User: The target is a bacterial multidrug transporter, possibly just one domain of it: MAKILITGTHGVEDPTKAGLTFIAAKGAKEAGHDVTISLLGDATILMKSAVRDSIVPVGLSPLKEIFQFSVDNKMPIFI

The starting design is a 70-residue minibinder: DSIRYIIIKIVDDDDDGNDIIFVLIAVDDDGNRYRYTYRFRNAANAEDRIREFLRRLGEQFDGDIDISIH

How does it sit on the target?

Expert: The binder has a helix and four strands, but it finds no reliable placement on the target. All structures here are computed, so every effect on binding is a prediction rather than a measurement. Each mutant is compared with the reference, the best design so far.

User: Does p.Leu54Asn, in the binder's helix, make it a weaker binder?

Expert: Yes, it is predicted to be weaker. A greasy side chain becomes a polar amide, but neither version docks convincingly, so no contact explains the loss.

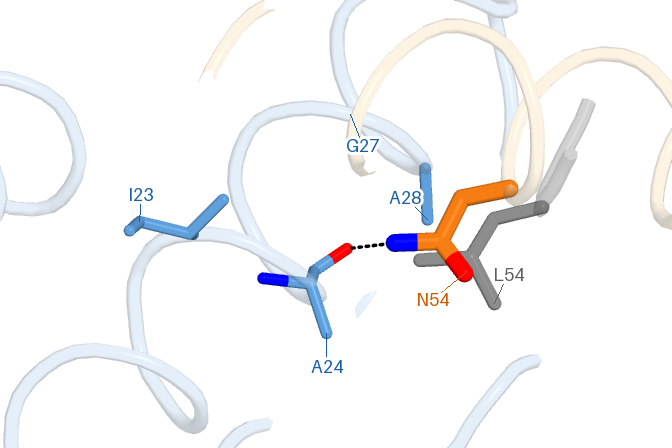
Close-up of p.Leu54Asn near target Ile23, Ala24, Gly27 and Ala28, with the old side chain gray, the new one orange and target residues blue. Only one of the repeated predictions is pictured each time, with dashes for its possible hydrogen bonds; the text counts only contacts that most of the models share.

User: Could p.Leu54Thr + p.Ser68Tyr give a tighter hold?

Expert: No, the predicted hold stays similar. A small polar residue in the helix and an aromatic ring on the fourth strand leave the placement unresolved.

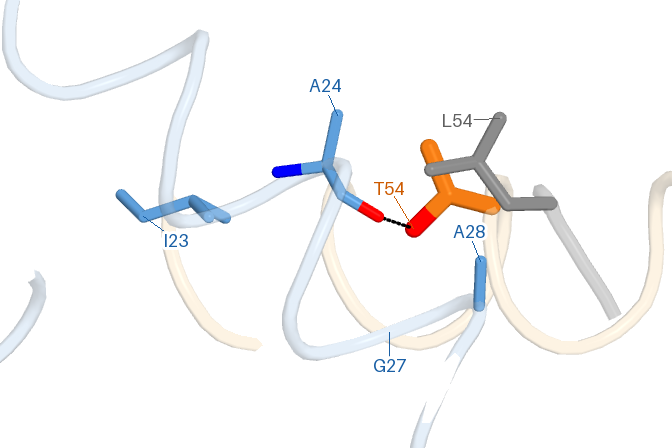
Close-up of p.Leu54Thr near target Ile23, Ala24, Gly27 and Ala28.

User: Might the p.Gly63Pro mutant bind more poorly?

Expert: No, binding should be similar. Proline stiffens the loop before the fourth strand, but no dependable interface emerges.

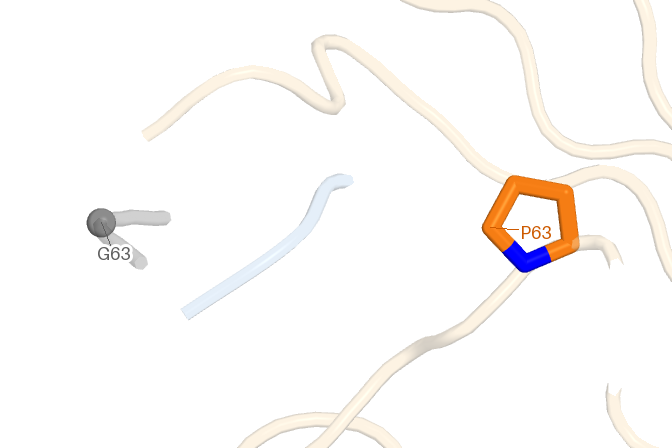
Close-up of p.Gly63Pro, with the old binder laid onto the new pose and no target residue close enough to draw.

User: Is p.Ile50Lys expected to keep, gain or lose binding?

Expert: It is predicted to lose binding. A charge replaces a hydrophobic helix residue, which could disturb packing, though there is no trustworthy pose to confirm that.

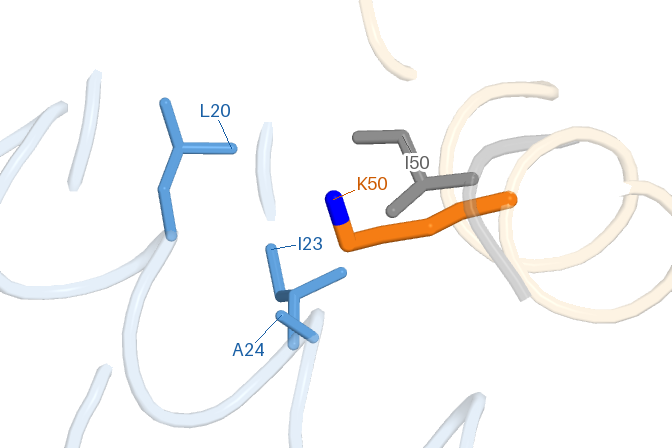
Close-up of p.Ile50Lys near target Leu20, Ile23 and Ala24.

User: Is p.Gly17Leu favourable or unfavourable?

Expert: Neither; it looks neutral in the predictions. This binder loop gains a hydrophobic side chain, and the docking remains uncertain.

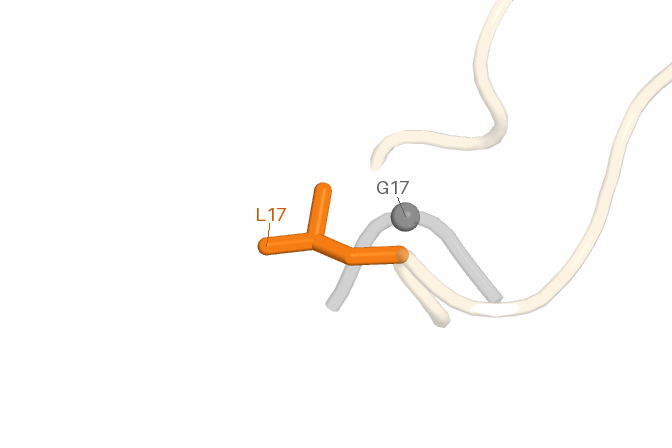
Close-up of p.Gly17Leu, with the old binder laid onto the new pose and no target residue within drawing range.

User: What is the net effect of p.Ile10Phe + p.Arg51Trp?

Expert: Essentially none is predicted. Aromatic rings on the first strand and the helix are not enough to settle the binder in one place.

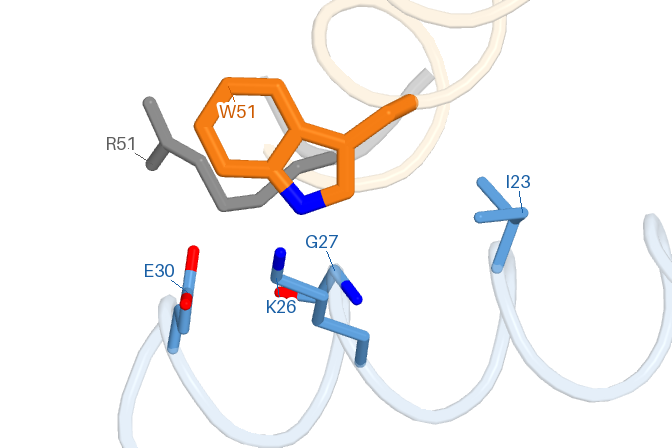
Close-up of p.Arg51Trp near target Ile23, Lys26, Gly27 and Glu30.

User: Does p.Leu54Arg weaken the binder?

Expert: Yes, in the model, again without a credible pose. Together with the asparagine result, this suggests that binder position 54 dislikes strongly polar side chains, although threonine is tolerated alongside Tyr68.

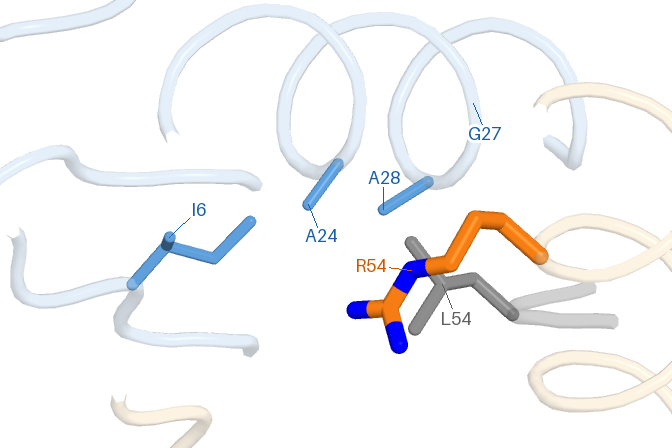
Close-up of p.Leu54Arg near target Ile6, Ala24, Gly27 and Ala28.

User: Could p.Ile50Gly + p.Arg55Lys tighten the hold?

Expert: No, a looser hold is expected. Glycine removes a hydrophobic side chain and tends to destabilise helices, while lysine keeps the positive charge. With both replacements made together and no settled pose, the cause stays open.

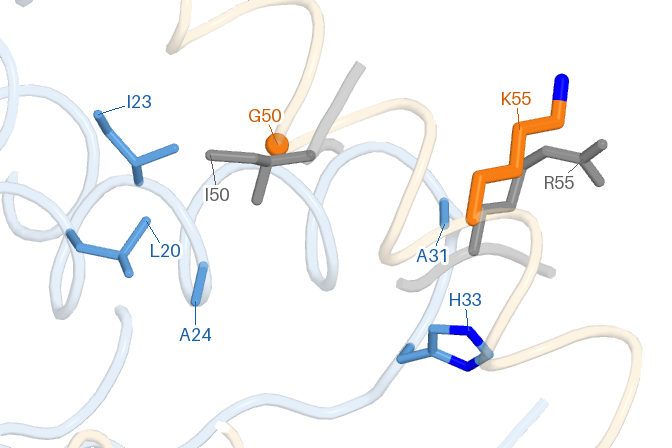
Close-up of p.Ile50Gly + p.Arg55Lys near target Leu20, Ile23, Ala24, Ala31 and His33.

User: Might p.Ile67Leu + p.Ile69Val bind more poorly?

Expert: No, similar binding is expected. Both replacements keep the fourth strand hydrophobic, and the binder still lacks a clear placement.

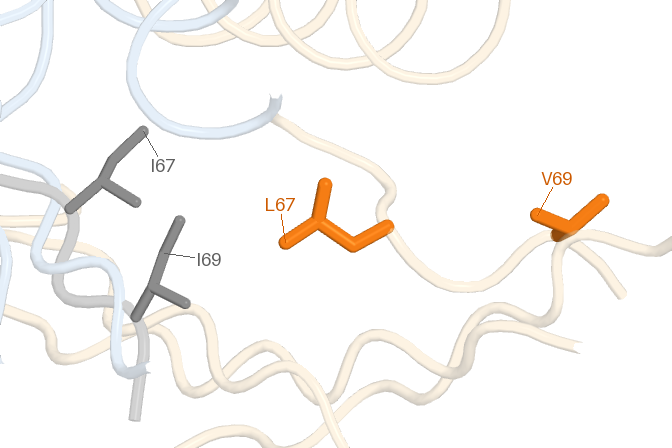
Close-up of p.Ile67Leu + p.Ile69Val, with the old binder laid onto the new pose and no target residue near enough to show.

User: Should p.Ile67Val keep, gain or lose binding?

Expert: It is predicted to gain a great deal, and it becomes the reference. The binder now docks in a definite way: its Val67 forms backbone hydrogen bonds with target Leu5 and Thr7 and rests against target Ile6. The fourth strand thus pairs with a target strand, as in a shared sheet.

Valine keeps isoleucine's strand-friendly branching with one carbon fewer, so it may fit where a larger side chain crowds the pairing. That would agree with leucine bringing no gain here, though it came with a second replacement.

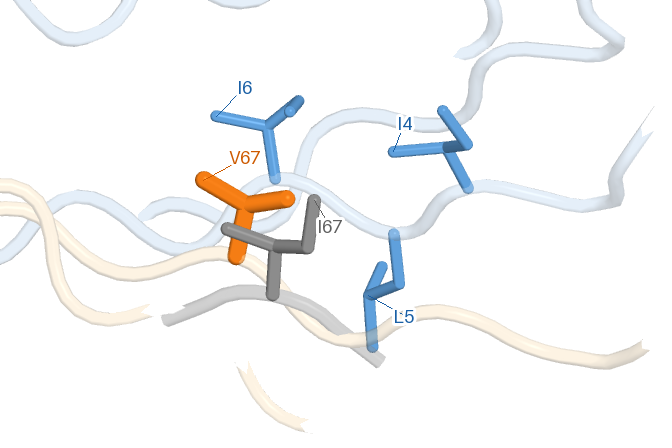
Close-up of p.Ile67Val beside target Ile4, Leu5 and Ile6.

User: Is p.Leu54Phe favourable or unfavourable?

Expert: Strongly unfavourable, as modelled. Binder Leu54 lies against target Ile4 and Ala28, with a backbone hydrogen bond to target His33. The ring keeps these and also touches target Ala24, Gly27 and His33, but the binder shifts.

Binder Ile6 and Ile8 now meet the target strand, while binder Asp12 leaves target Leu20 and binder Glu47 leaves target Lys26 and Glu30. The displacement may cost more than the extra packing earns.

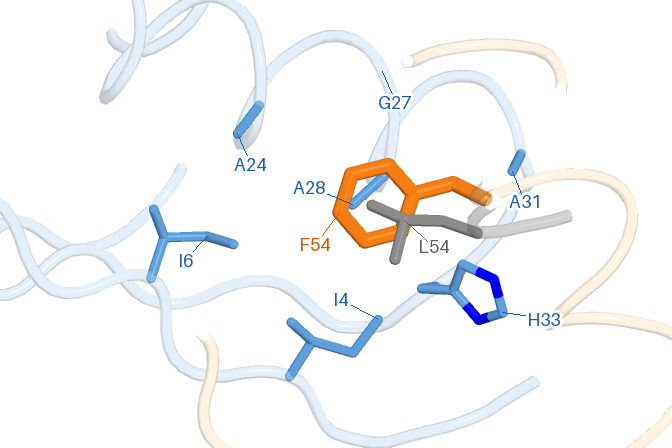
Close-up of p.Leu54Phe among target Ile4, Ile6, Ala24, Gly27, Ala28, Ala31 and His33.

User: What is the net effect of p.Ile65Val?

Expert: A large predicted loss. In the reference, binder Ile65 nestles against target Ala2 and Ile4 and pairs through its backbone with target Lys3 and Leu5. With valine, the docking becomes unreliable. Isoleucine's extra carbon probably helps anchor this end of the strand.

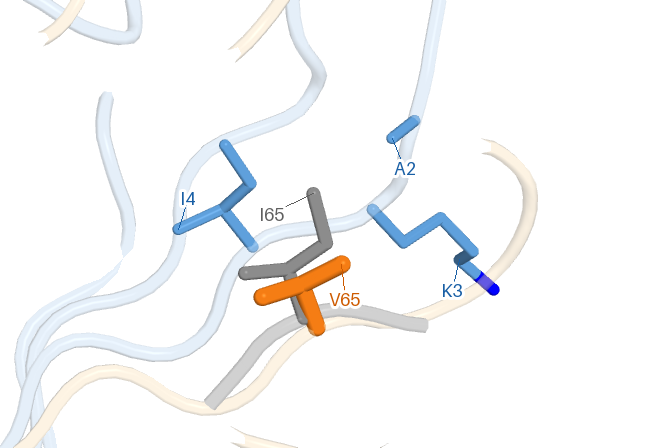
Close-up of p.Ile65Val beside target Ala2, Lys3 and Ile4.

User: Does p.Gly63Phe make a weaker binder?

Expert: Yes, much weaker by prediction. Binder Gly63 makes a backbone hydrogen bond with target Lys3, whereas the mutant has no secure placement. The loop may need glycine's flexibility to make that bond. The neutral proline result comes from a design with no defined pairing to lose.

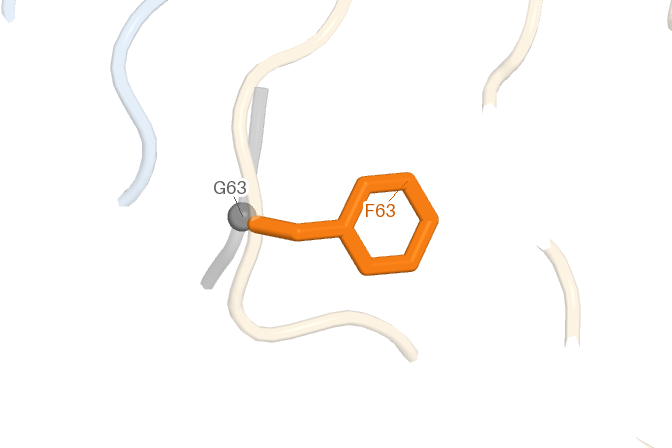
Close-up of p.Gly63Phe, with no target residue close enough to draw.

User: Could p.Ile10Val give a tighter hold?

Expert: No, the predicted hold is far looser. Binder Ile10 only grazes target Ala24, yet shortening it leaves the binder without a clear pose. So light a contact does not explain the loss; this first-strand residue may support the binder's own fold.

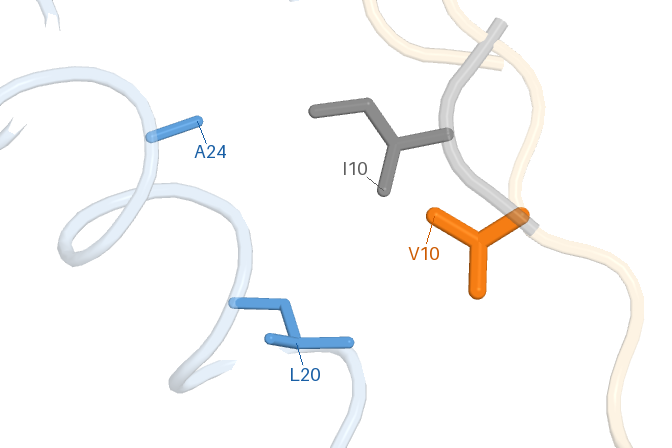
Close-up of p.Ile10Val near target Leu20 and Ala24, with the mutant laid onto the earlier design's pose.

User: Might p.Leu54Phe + p.Ile65Val bind more poorly?

Expert: Yes, poorer binding is expected, though the loss is smaller than with either replacement alone. Binder Phe54 covers target Ile4, Ala24, Gly27 and Ala28 but drops the hydrogen bond to His33. Binder Val65 keeps the strand pairing and the contact with target Ile4, but misses Ala2.

Binder Ile10 and Phe22 reach target Leu20 and binder Ala43 meets target Gly59, while binder Asp12 and Glu47 lose their contacts. The larger ring may partly offset the smaller valine, since both touch target Ile4.

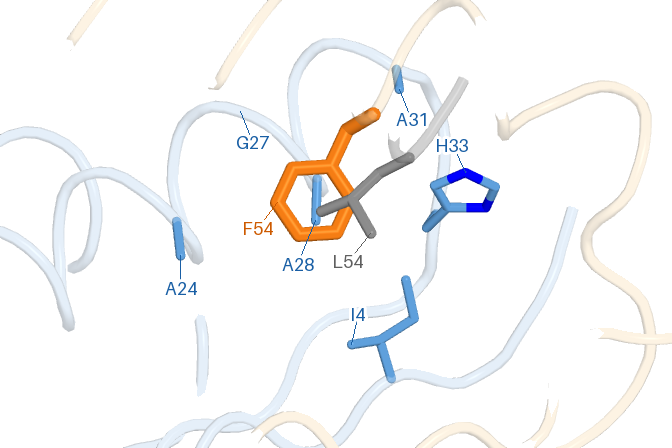
Close-up of p.Leu54Phe in the double mutant, among target Ile4, Ala24, Gly27, Ala28, Ala31 and His33.

User: Is p.Arg55Val likely to keep, gain or lose binding?

Expert: It is predicted to lose a lot. Both side chains lean on target Ala31, and the only contact lost is between binder Asp12 and target Leu20, which hardly accounts for the drop. Valine's poor fit in helices may contribute.

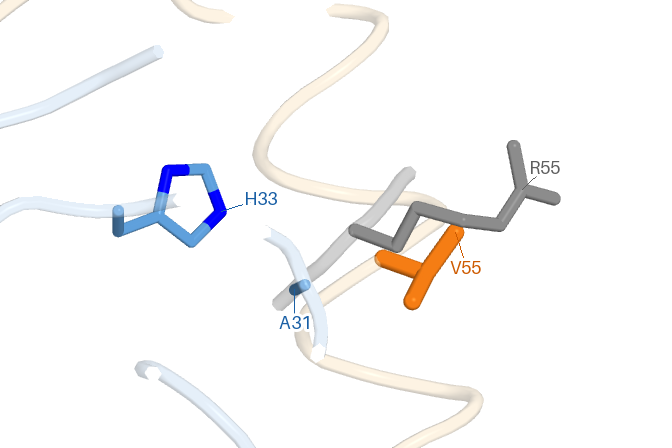
Close-up of p.Arg55Val near target Ala31 and His33.

User: Is p.Leu54Phe + p.Asp66Ile favourable or unfavourable?

Expert: Favourable in the predictions, and this mutant becomes the reference. Binder Phe54 adds target Ala24 and Gly27 to leucine's contacts and keeps the hydrogen bond to His33. Binder Ile66, like the aspartate, only brushes target Leu5.

Binder Val67 gains another hydrogen bond to target Thr7, and binder Asp12 meets target Lys17, although it also nears the like-charged target Asp14. Binder Ile50 and Arg55 lose touch with target Ala24 and Ala31, respectively.

Since p.Leu54Phe alone fares very badly, p.Asp66Ile makes the difference in its presence. Isoleucine suits strands better than aspartate does, so it may steady the pairing enough to accommodate the ring.

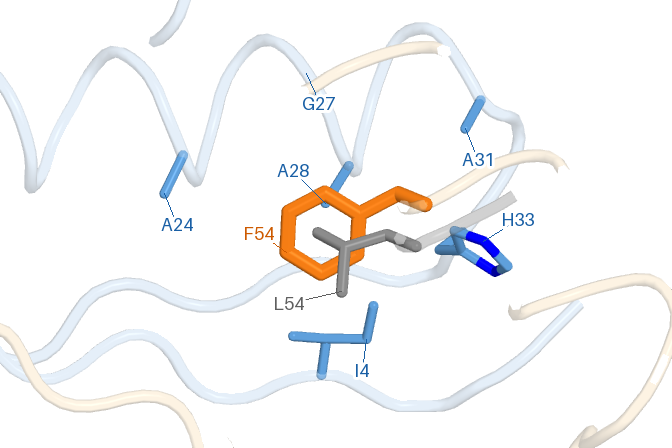
Close-up of p.Leu54Phe, as combined with p.Asp66Ile, among target Ile4, Ala24, Gly27, Ala28, Ala31 and His33.

User: What is the net effect of p.Phe54Leu + p.Ser68Ile?

Expert: A net loss in predicted binding. Binder Leu54 keeps target Ala28 and the His33 hydrogen bond but gives up Ile4, Ala24 and Gly27. Binder Ile68, like serine, scarcely reaches target Thr7.

Binder Ile50 regains target Ala24, but binder Asp12 moves away from target Asp14 and Lys17, and binder Val67 loses its extra bond. Reduced packing at position 54 is a plausible cause, though the two replacements cannot be separated.

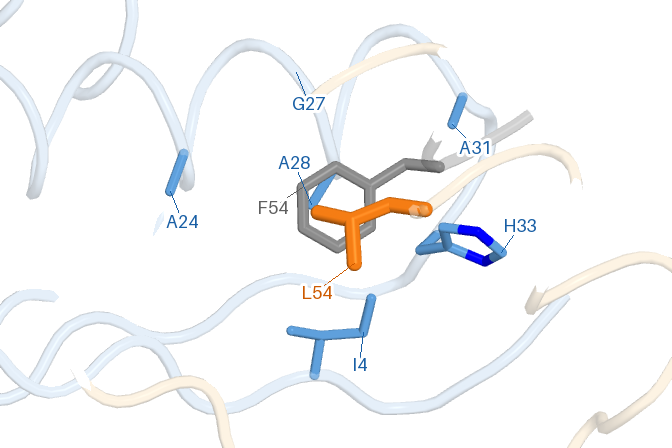
Close-up of p.Phe54Leu among target Ile4, Ala24, Gly27, Ala28, Ala31 and His33.

User: Does p.Ala43Lys make a weaker binder?

Expert: Not weaker; it is predicted to be stronger, and it becomes the reference. Binder Ala43, in a loop, has no consistent contact with the target. Lysine hydrogen-bonds to the backbone of target Val58 and lies along target Leu60. Its long hydrocarbon stem and polar tip seem well suited to reaching this target loop.

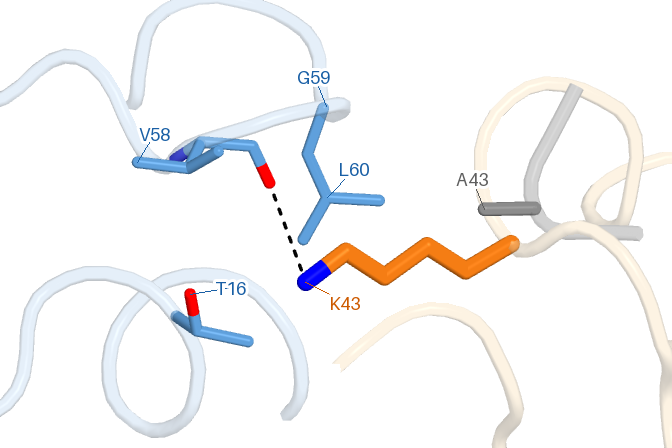
Close-up of p.Ala43Lys near target Thr16, Val58, Gly59 and Leu60.

User: Which design is best overall?

Expert: The one carrying p.Ala43Lys + p.Leu54Phe + p.Asp66Ile + p.Ile67Val, which has a confidently modelled interface and far better predicted binding than the start: DSIRYIIIKIVDDDDDGNDIIFVLIAVDDDGNRYRYTYRFRNKANAEDRIREFFRRLGEQFDGDIIVSIH

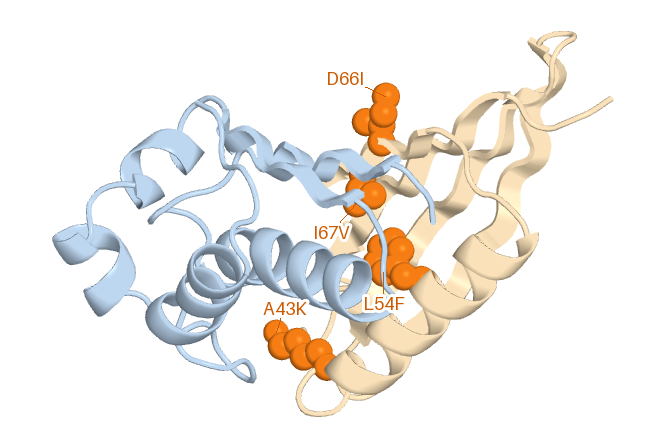
The whole final complex, with the target pale blue, the binder pale orange and the side chains that differ from the start as orange spheres.

User: What does this target want from a binder?

Expert: The predictions chiefly favour backbone pairing with target Lys3, Leu5 and Thr7, supplied by binder Gly63, Ile65, Val67 and Ile69. They favour glycine at 63 and branched hydrophobic residues of the proper size along the strand: isoleucine at 65 against target Ala2 and Ile4, and valine at 67 against target Ile6. Binder Ile69 and Ile20 both cover target Leu20.

On the binder's helix, position 54 suits a hydrophobic side chain facing target Ile4, Gly27 and Ala28, with phenylalanine favoured only in the company of Ile66. Binder Glu47 and Arg51 form salt bridges with target Lys26 and Glu30, respectively, though their worth is not isolated. A lysine at binder position 43 extends the interface to target Val58 and Leu60.

The predictions argue against shortening binder Ile10 or Ile65, and against phenylalanine at 63 or valine at 55. Less firmly, because those designs lack a dependable pose, they also discourage lysine at 50 and asparagine or arginine at 54.